A glutamate sits on a helix of triosephosphate isomerase from Fokinia, with an alanine and a serine a turn away and an isoleucine next door. This mix of charge and hydrophobic surface is the site our nanobody addresses.

Target sequence: MIRDFFVIANWKMSGSLLFIQQMNTFIASWQEIKDVAFRKNSVRIKIVICPPHPYISSLHDVITSLDSDLLYLGAQDCSKYENGSYTGEVSAKALKEFGCSYVILGHQERRQMHENHDIITQKIEVAKKYDIVTIQCVNDHDIQDKVALSGDIIAYEPAQHIGATECESMDKISSITQLVKSTEKRKVIYGGAVNSDNVHLLYQITELDGILVGRSSLDYTEFTRLLYNVA

Starting nanobody: QVQLQESGGGLVQPGGSLRLSCAASGRTSSDNPMSWFRQAPGKEREFVATALWDIGLMFYADSVQGRFTVSRDNAKNTVYLQMNSLKPEDTAVYYCAIYALDSSGRYRRYWGQGTQVTVSS

Computed backbone of the complex, before any changes:
Amino acid sequence: MIRDFFVIANWKMSGSLLFIQQMNTFIASWQEIKDVAFRKNSVRIKIVICPPHPYISSLHDVITSLDSDLLYLGAQDCSKYENGSYTGEVSAKALKEFGCSYVILGHQERRQMHENHDIITQKIEVAKKYDIVTIQCVNDHDIQDKVALSGDIIAYEPAQHIGATECESMDKISSITQLVKSTEKRKVIYGGAVNSDNVHLLYQITELDGILVGRSSLDYTEFTRLLYNVA
Amino acid sequence: QVQLQESGGGLVQPGGSLRLSCAASGRTSSDNPMSWFRQAPGKEREFVATALWDIGLMFYADSVQGRFTVSRDNAKNTVYLQMNSLKPEDTAVYYCAIYALDSSGRYRRYWGQGTQVTVSS
Repeated sequence: MIRDFFVIANWKMSGSLLFIQQMNTFIASWQEIKDVAFRKNSVRIKIVICPPHPYISSLHDVITSLDSDLLYLGAQDCSKYENGSYTGEVSAKALKEFGCSYVILGHQERRQMHENHDIITQKIEVAKKYDIVTIQCVNDHDIQDKVALSGDIIAYEPAQHIGATECESMDKISSITQLVKSTEKRKVIYGGAVNSDNVHLLYQITELDGILVGRSSLDYTEFTRLLYNVA
Repeated sequence: QVQLQESGGGLVQPGGSLRLSCAASGRTSSDNPMSWFRQAPGKEREFVATALWDIGLMFYADSVQGRFTVSRDNAKNTVYLQMNSLKPEDTAVYYCAIYALDSSGRYRRYWGQGTQVTVSS
């Protein structure tokens, strides 16, 4: 059977017009990698690139130049408000209009600044109204406290592994994945120190639907190698 | 407009060697990955080898692993397929291919015209 495997590339506050202009070789290499992955292991690698919002339009141009349905555009956040006089907010409607089909919500970095679970739930609701696939980030405390899981994709990111050099143990990632899936049918991905050296181990967790990658997505050589090593 | 031209095909005895060349012209980066495919009579075109120059990684179909090697000469904008220990089942038209932007800014796969390789005694 065919396995879908998500690779969410969260650029955080990084990226540049130059970085986008230099994507041609990466795009070409990834076209070869996706064909090998499907042919060899029956896996469809689905890439979602989540740039800072000012780069969404430029990235949309690159994605629409492809005759492929395996490279997608995501937002790093959206407003809890559908519309209105909210200076600085970016609506889910606008993000959809500019080509975003995914959104990361409740990332720990935003939660550390000002977000709570009620706000995140409201954002999920609004994003779903505009047919944007929601990626809800959770950590160990959220799972222990049984925080409501309403996102389409649940991204498990234990706080001690975000920005760290080593990822969480495969046994724990597998156990958390099974736990989250036991209550409702949903997609689960893992984030935290994912790189080209360890991604193959994450793929061996058969119930895991993908990964969320930060630092390793901001170097085309490393990201290409990571994608090759998935299967 | 990207154009690819293969050369170096021919008739060779089993166990022999051939070196195929693929010269590229037009709008292409020297770092764009390069693939070789082949098509035997009555069969579908099948993958042979790919070079991911940007990460220094080459991978091959199981049927040619250890016998075929991809290399390049950036000064000549040319990619090579060294084929050793050739077998009758390697008989096919060999095509090189790249993935690149066309003049309208869209990515597409470009194919060469093909070069015949025949392995028989």

All structures and outcomes here are computed predictions, untested by experiment.

That glutamate is the target's Glu32. In the starting model, binder Ser35 hydrogen-bonds to it, and binder Arg109 forms salt bridges with it and target Asp35. CDR2 reaches toward target Tyr228, and CDR3 toward target Ser65. Each mutant is made from the incumbent, the best design so far.

## Position 59

What does p.Phe59Tyr in CDR2 do to predicted affinity?

Result: Nothing meaningful, so the incumbent stays. With its added hydroxyl, the ring keeps target Val36 but trades Tyr228 for Lys40. Binder Leu52 and Ile55 pick up Tyr228, which may compensate.

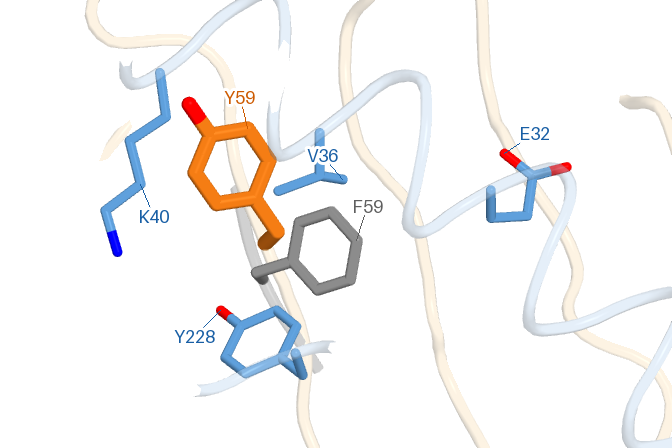
The p.Phe59Tyr mutation, with the old side chain gray, the new one orange, and target Val36, Lys40 and Tyr228 blue. In every panel, a dashed line is a polar contact in that particular model; the description keeps to bonds found in a majority of the models.

## Position 99

Does p.Tyr99Lys in CDR3 raise predicted binding?

Result: It doesn't; it lowers it sharply. The tyrosine rests against target Ala28 and Gln31, while the mutant cannot be placed reliably. A flexible, charged chain is probably a poor substitute for that broad ring.

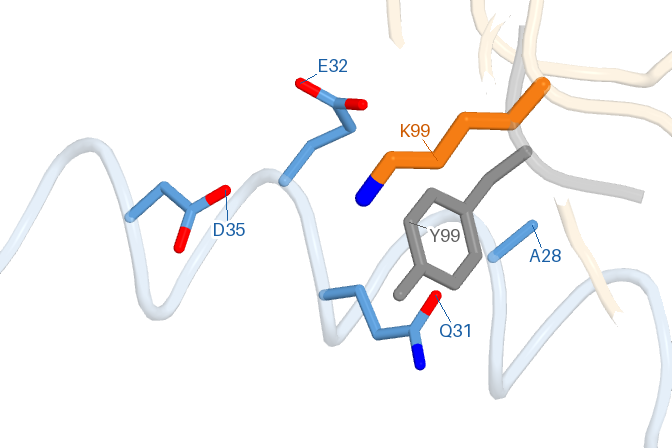
The p.Tyr99Lys mutation beside target Ala28 and Gln31.

## Positions 33, 54 and 107

Which is predicted to bind more strongly, the incumbent or a mutant carrying p.Pro33Asn, p.Asp54Asn and p.Tyr107Arg?

Result: The incumbent, by far. Its CDR1 Pro33 nestles against target Ala28, Ser29 and Glu32, and its CDR2 Asp54 hydrogen-bonds to Ser29. Its CDR3 Tyr107 lies on target Ile27 and Leu66 and hydrogen-bonds to Asn24. The mutant has no dependable pose, and no single mutation can be blamed.

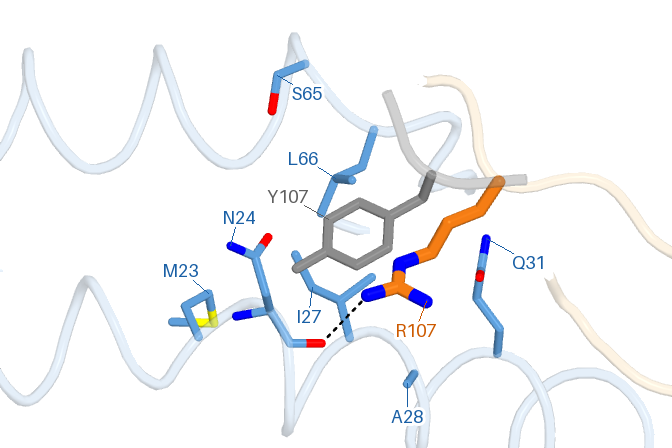
The p.Tyr107Arg mutation near target Asn24, Ile27 and Leu66.

## Positions 31, 99 and 107

Would p.Asp31Val, p.Tyr99Asn and p.Tyr107Lys hurt binding?

Result: Yes, they are predicted to hurt badly. Binder Asp31 in CDR1 only grazes target Thr25, so losing both CDR3 rings seems the likelier cause, though the mutant's placement is too uncertain to tell.

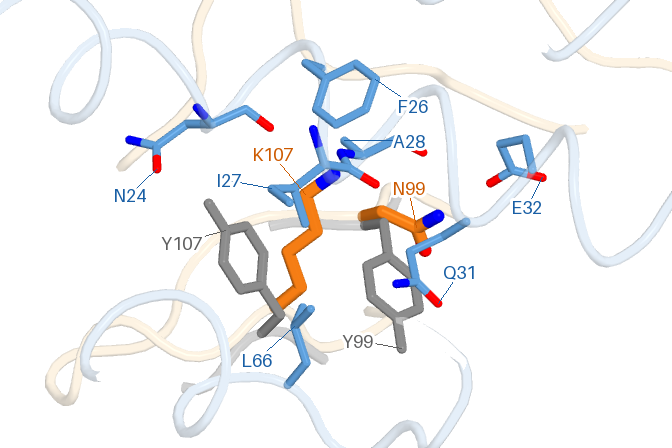
The p.Tyr107Lys and p.Tyr99Asn mutations, overlaid on the earlier pose by target Asn24, Ala28 and Leu66.

## Position 57

What's the binding verdict on p.Leu57Arg in CDR2?

Result: Favorable: predicted binding is stronger, and this becomes the incumbent. Both side chains lean on target Tyr228, but arginine's flat, positive tip may suit an aromatic ring better. Elsewhere, binder Thr50 gains a hydrogen bond to target Glu32, while binder Phe47 and Leu52 reach target Val36 and Tyr228, respectively. Binder Ile55 loses its backbone hydrogen bond to target Arg225.

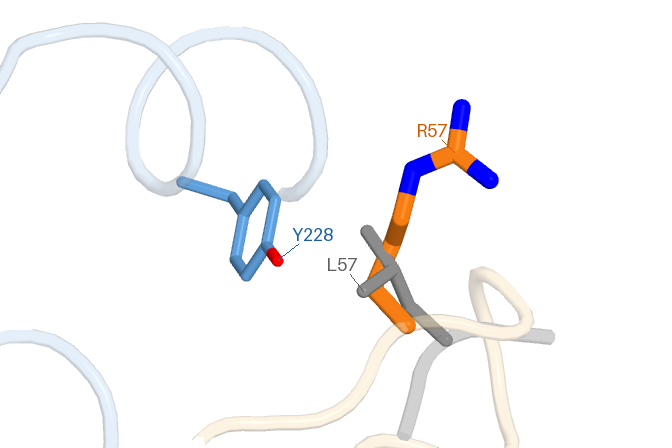
The p.Leu57Arg mutation beside target Tyr228.

## Positions 33, 35 and 54

What do p.Pro33Ala, p.Ser35Gly and p.Asp54Ser do to modelled affinity?

Result: They lower it greatly, leaving no trustworthy pose. Each shrinks a side chain facing the target helix that carries Ser29 and Glu32, plausibly costing both packing and hydrogen bonding.

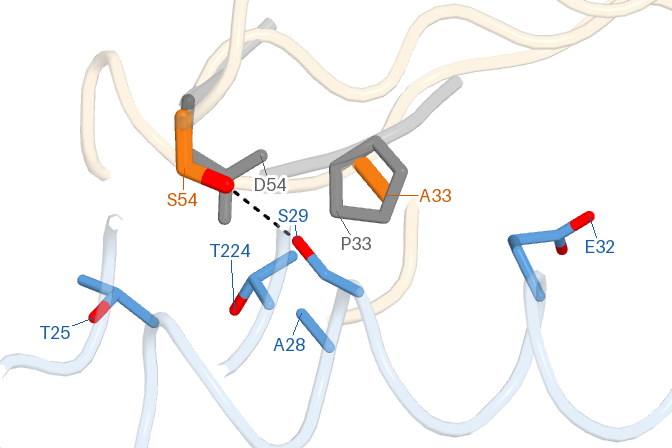
The p.Pro33Ala and p.Asp54Ser mutations near target Thr25, Ser29 and Glu32.

## Positions 57, 101 and 107

Do p.Arg57Asn, p.Leu101Met and p.Tyr107Phe raise predicted binding?

Result: They don't; it falls steeply. The mutant gives up the arginine on target Tyr228 and the tyrosine hydroxyl near target Asn24, a residue that CDR3's Leu101 merely brushes. With no reliable structure, the contacts cannot explain the drop.

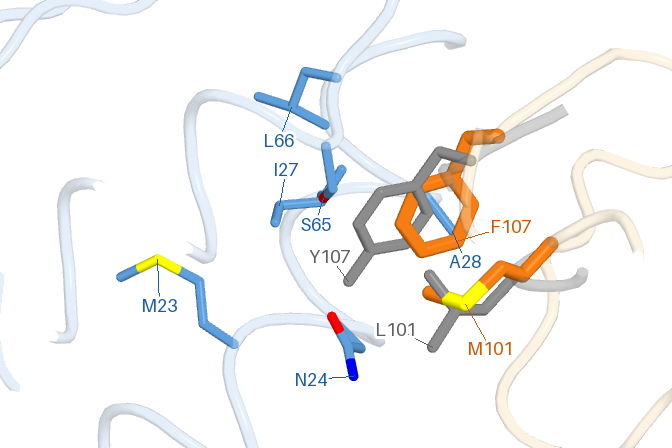
The p.Tyr107Phe and p.Leu101Met mutations by target Asn24, Ile27 and Leu66.

## Position 35

How does p.Ser35Arg in CDR1 rank against the incumbent?

Result: The incumbent is predicted to bind far more strongly. A positive charge near target Glu32 sounds attractive, yet the mutant finds no convincing pose. Serine's hydrogen bond probably forms in a space too tight for arginine.

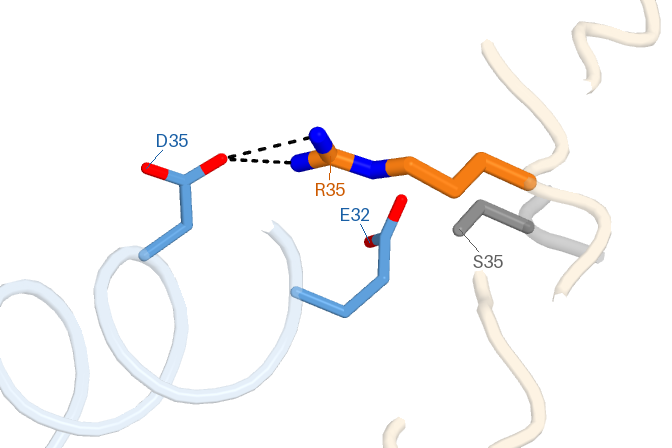
The p.Ser35Arg mutation with target Glu32 and Asp35.

## Position 58

Would p.Met58Thr in CDR2 loosen the nanobody's grip?

Result: No, no real effect is predicted, and the incumbent stays. Either residue hydrogen-bonds to target Tyr228 through its backbone, which likely makes this side-chain swap unimportant.

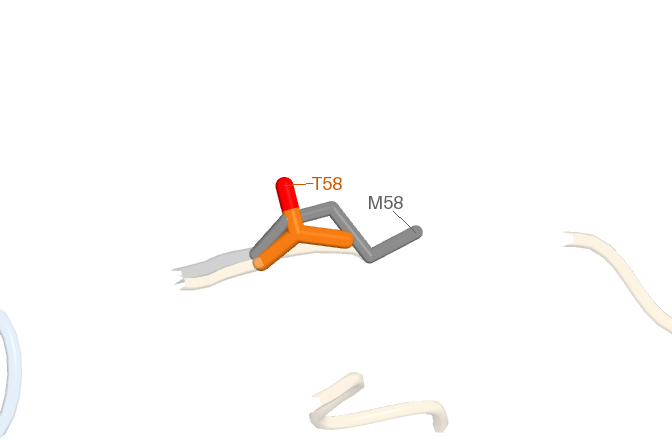
The p.Met58Thr mutation, with no target residue near enough to draw.

## Positions 33, 35 and 107

What's the verdict on p.Pro33Gln, p.Ser35Glu and p.Tyr107Phe?

Result: Unfavorable: much weaker predicted binding, with no settled pose. Larger CDR1 side chains may crowd the target helix, and the new glutamate may repel target Glu32. Neither effect is separable from losing the hydroxyl of binder Tyr107.

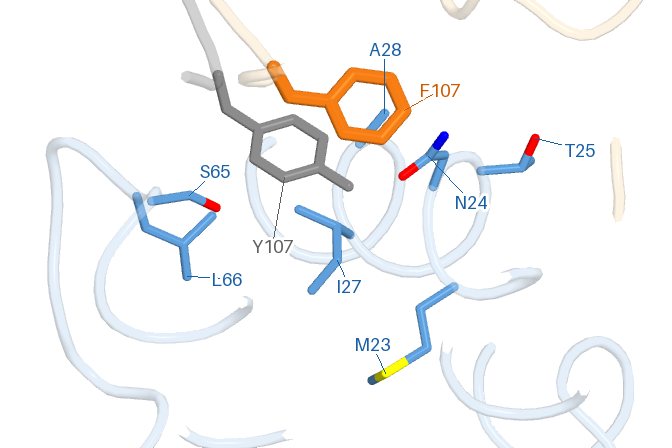
The p.Tyr107Phe mutation, superimposed on the earlier pose near target Asn24, Ile27 and Leu66.

## Positions 35, 99 and 106

What do p.Ser35Arg, p.Tyr99Phe and p.Arg106Ser do to computed affinity?

Result: They lower it drastically, and the pose becomes uncertain. Arginine near target Glu32 is already damaging alone, so we learn little about the hydroxyl of binder Tyr99 or about CDR3's Arg106, which skims target Thr64, Ser65 and Leu66.

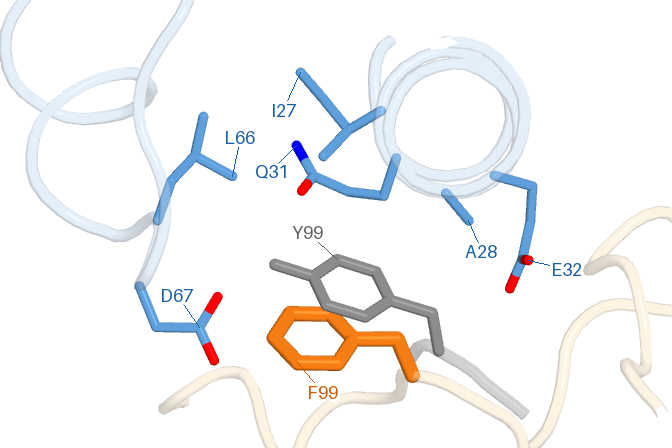
The p.Tyr99Phe mutation, placed on the earlier pose beside target Ala28 and Gln31.

## Position 54

Does p.Asp54Leu in CDR2 raise predicted binding?

Result: It does, and it joins Arg57 in the incumbent. Leucine forfeits the hydrogen bond to target Ser29 but keeps Thr25 and reaches Thr221 and Thr224. Threonines carry methyl groups, so this polar-looking cluster may welcome a hydrophobic partner over a charged one.

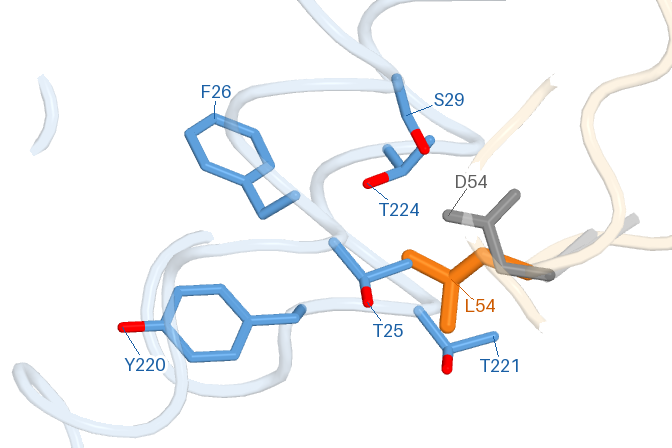
The p.Asp54Leu mutation among target Thr25, Ser29, Thr221 and Thr224.

## Positions 35, 106 and 107

Which should bind more strongly, the incumbent or a mutant with p.Ser35Asp, p.Arg106Phe and p.Tyr107Phe?

Result: The incumbent is predicted to be stronger. Binder Asp35 replaces a hydrogen bond to target Glu32 with a like charge, presumably a repulsive one. Binder Phe106 gains packing against target Ser65. Binder Phe107 keeps most of the tyrosine's packing and its backbone bond to Ser65, but loses the hydrogen bond to target Asn24. Some contacts elsewhere also disappear, so the cost may be shared.

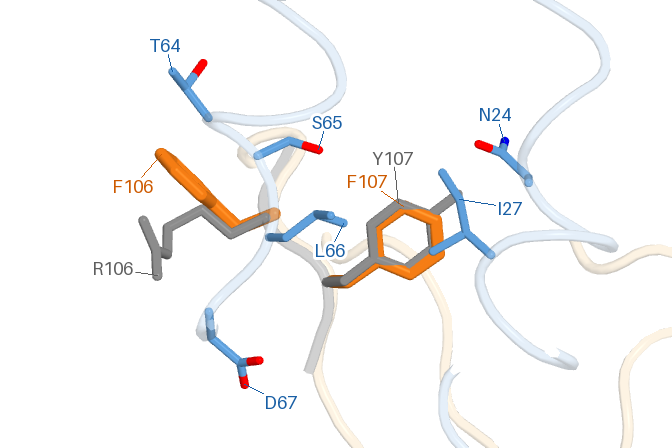
The p.Tyr107Phe and p.Arg106Phe mutations near target Asn24, Ser65 and Leu66.

## Positions 34, 52 and 59

Would p.Met34Val, p.Leu52Ile and p.Phe59Tyr hurt binding?

Result: No, they are predicted to help, and all three are kept. In CDR2, Ile52 retains target Ile33 and Tyr228 while letting go of Ser29 and Glu32, and Tyr59 again meets target Val36 and Lys40. CDR1 position 34 makes no lasting target contact either way. Since p.Phe59Tyr alone is neutral in the starting design, the gain may depend on the other mutations; the contacts don't settle it.

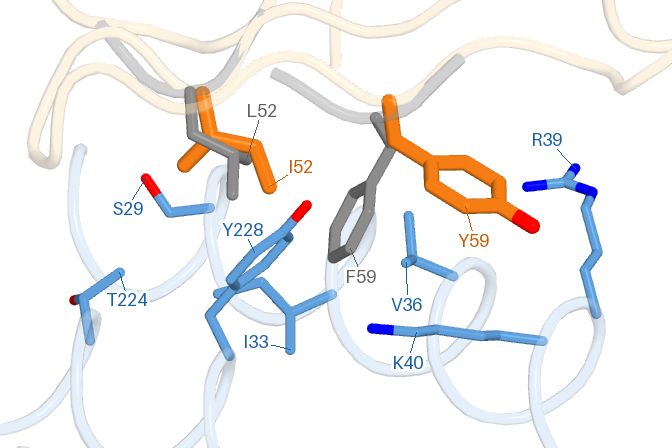
The p.Leu52Ile and p.Phe59Tyr mutations with target Ile33, Val36, Lys40 and Tyr228.

## What this target wants

The best design carries p.Met34Val, p.Leu52Ile, p.Asp54Leu, p.Leu57Arg and p.Phe59Tyr. It is predicted to bind far better than the start, with a confidently modelled interface.

Final nanobody: QVQLQESGGGLVQPGGSLRLSCAASGRTSSDNPVSWFRQAPGKEREFVATAIWLIGRMYYADSVQGRFTVSRDNAKNTVYLQMNSLKPEDTAVYYCAIYALDSSGRYRRYWGQGTQVTVSS

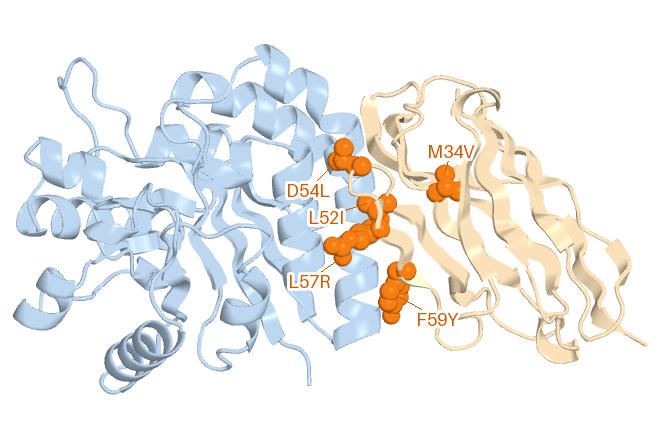
The final complex, with the target pale blue, the binder pale orange and the changed side chains as orange spheres.

Around target Glu32, the predictions favor small hydrogen-bond donors, binder Ser35 and Thr50, alongside compact Pro33 and positive Arg109, although Thr50 and Arg109 are never varied. In CDR3 they favor a ring at position 99 and probably tyrosine at 107, which is only changed in combination.

In CDR2, the clearest preferences are hydrophobic Leu54 against the target's threonines and Arg57 against target Tyr228, with binder Ile52, Ile55 and Tyr59 completing the packing. The predictions argue against lysine at binder position 99, bulk or probably negative charge at 35, and shrinking several helix-facing side chains at once.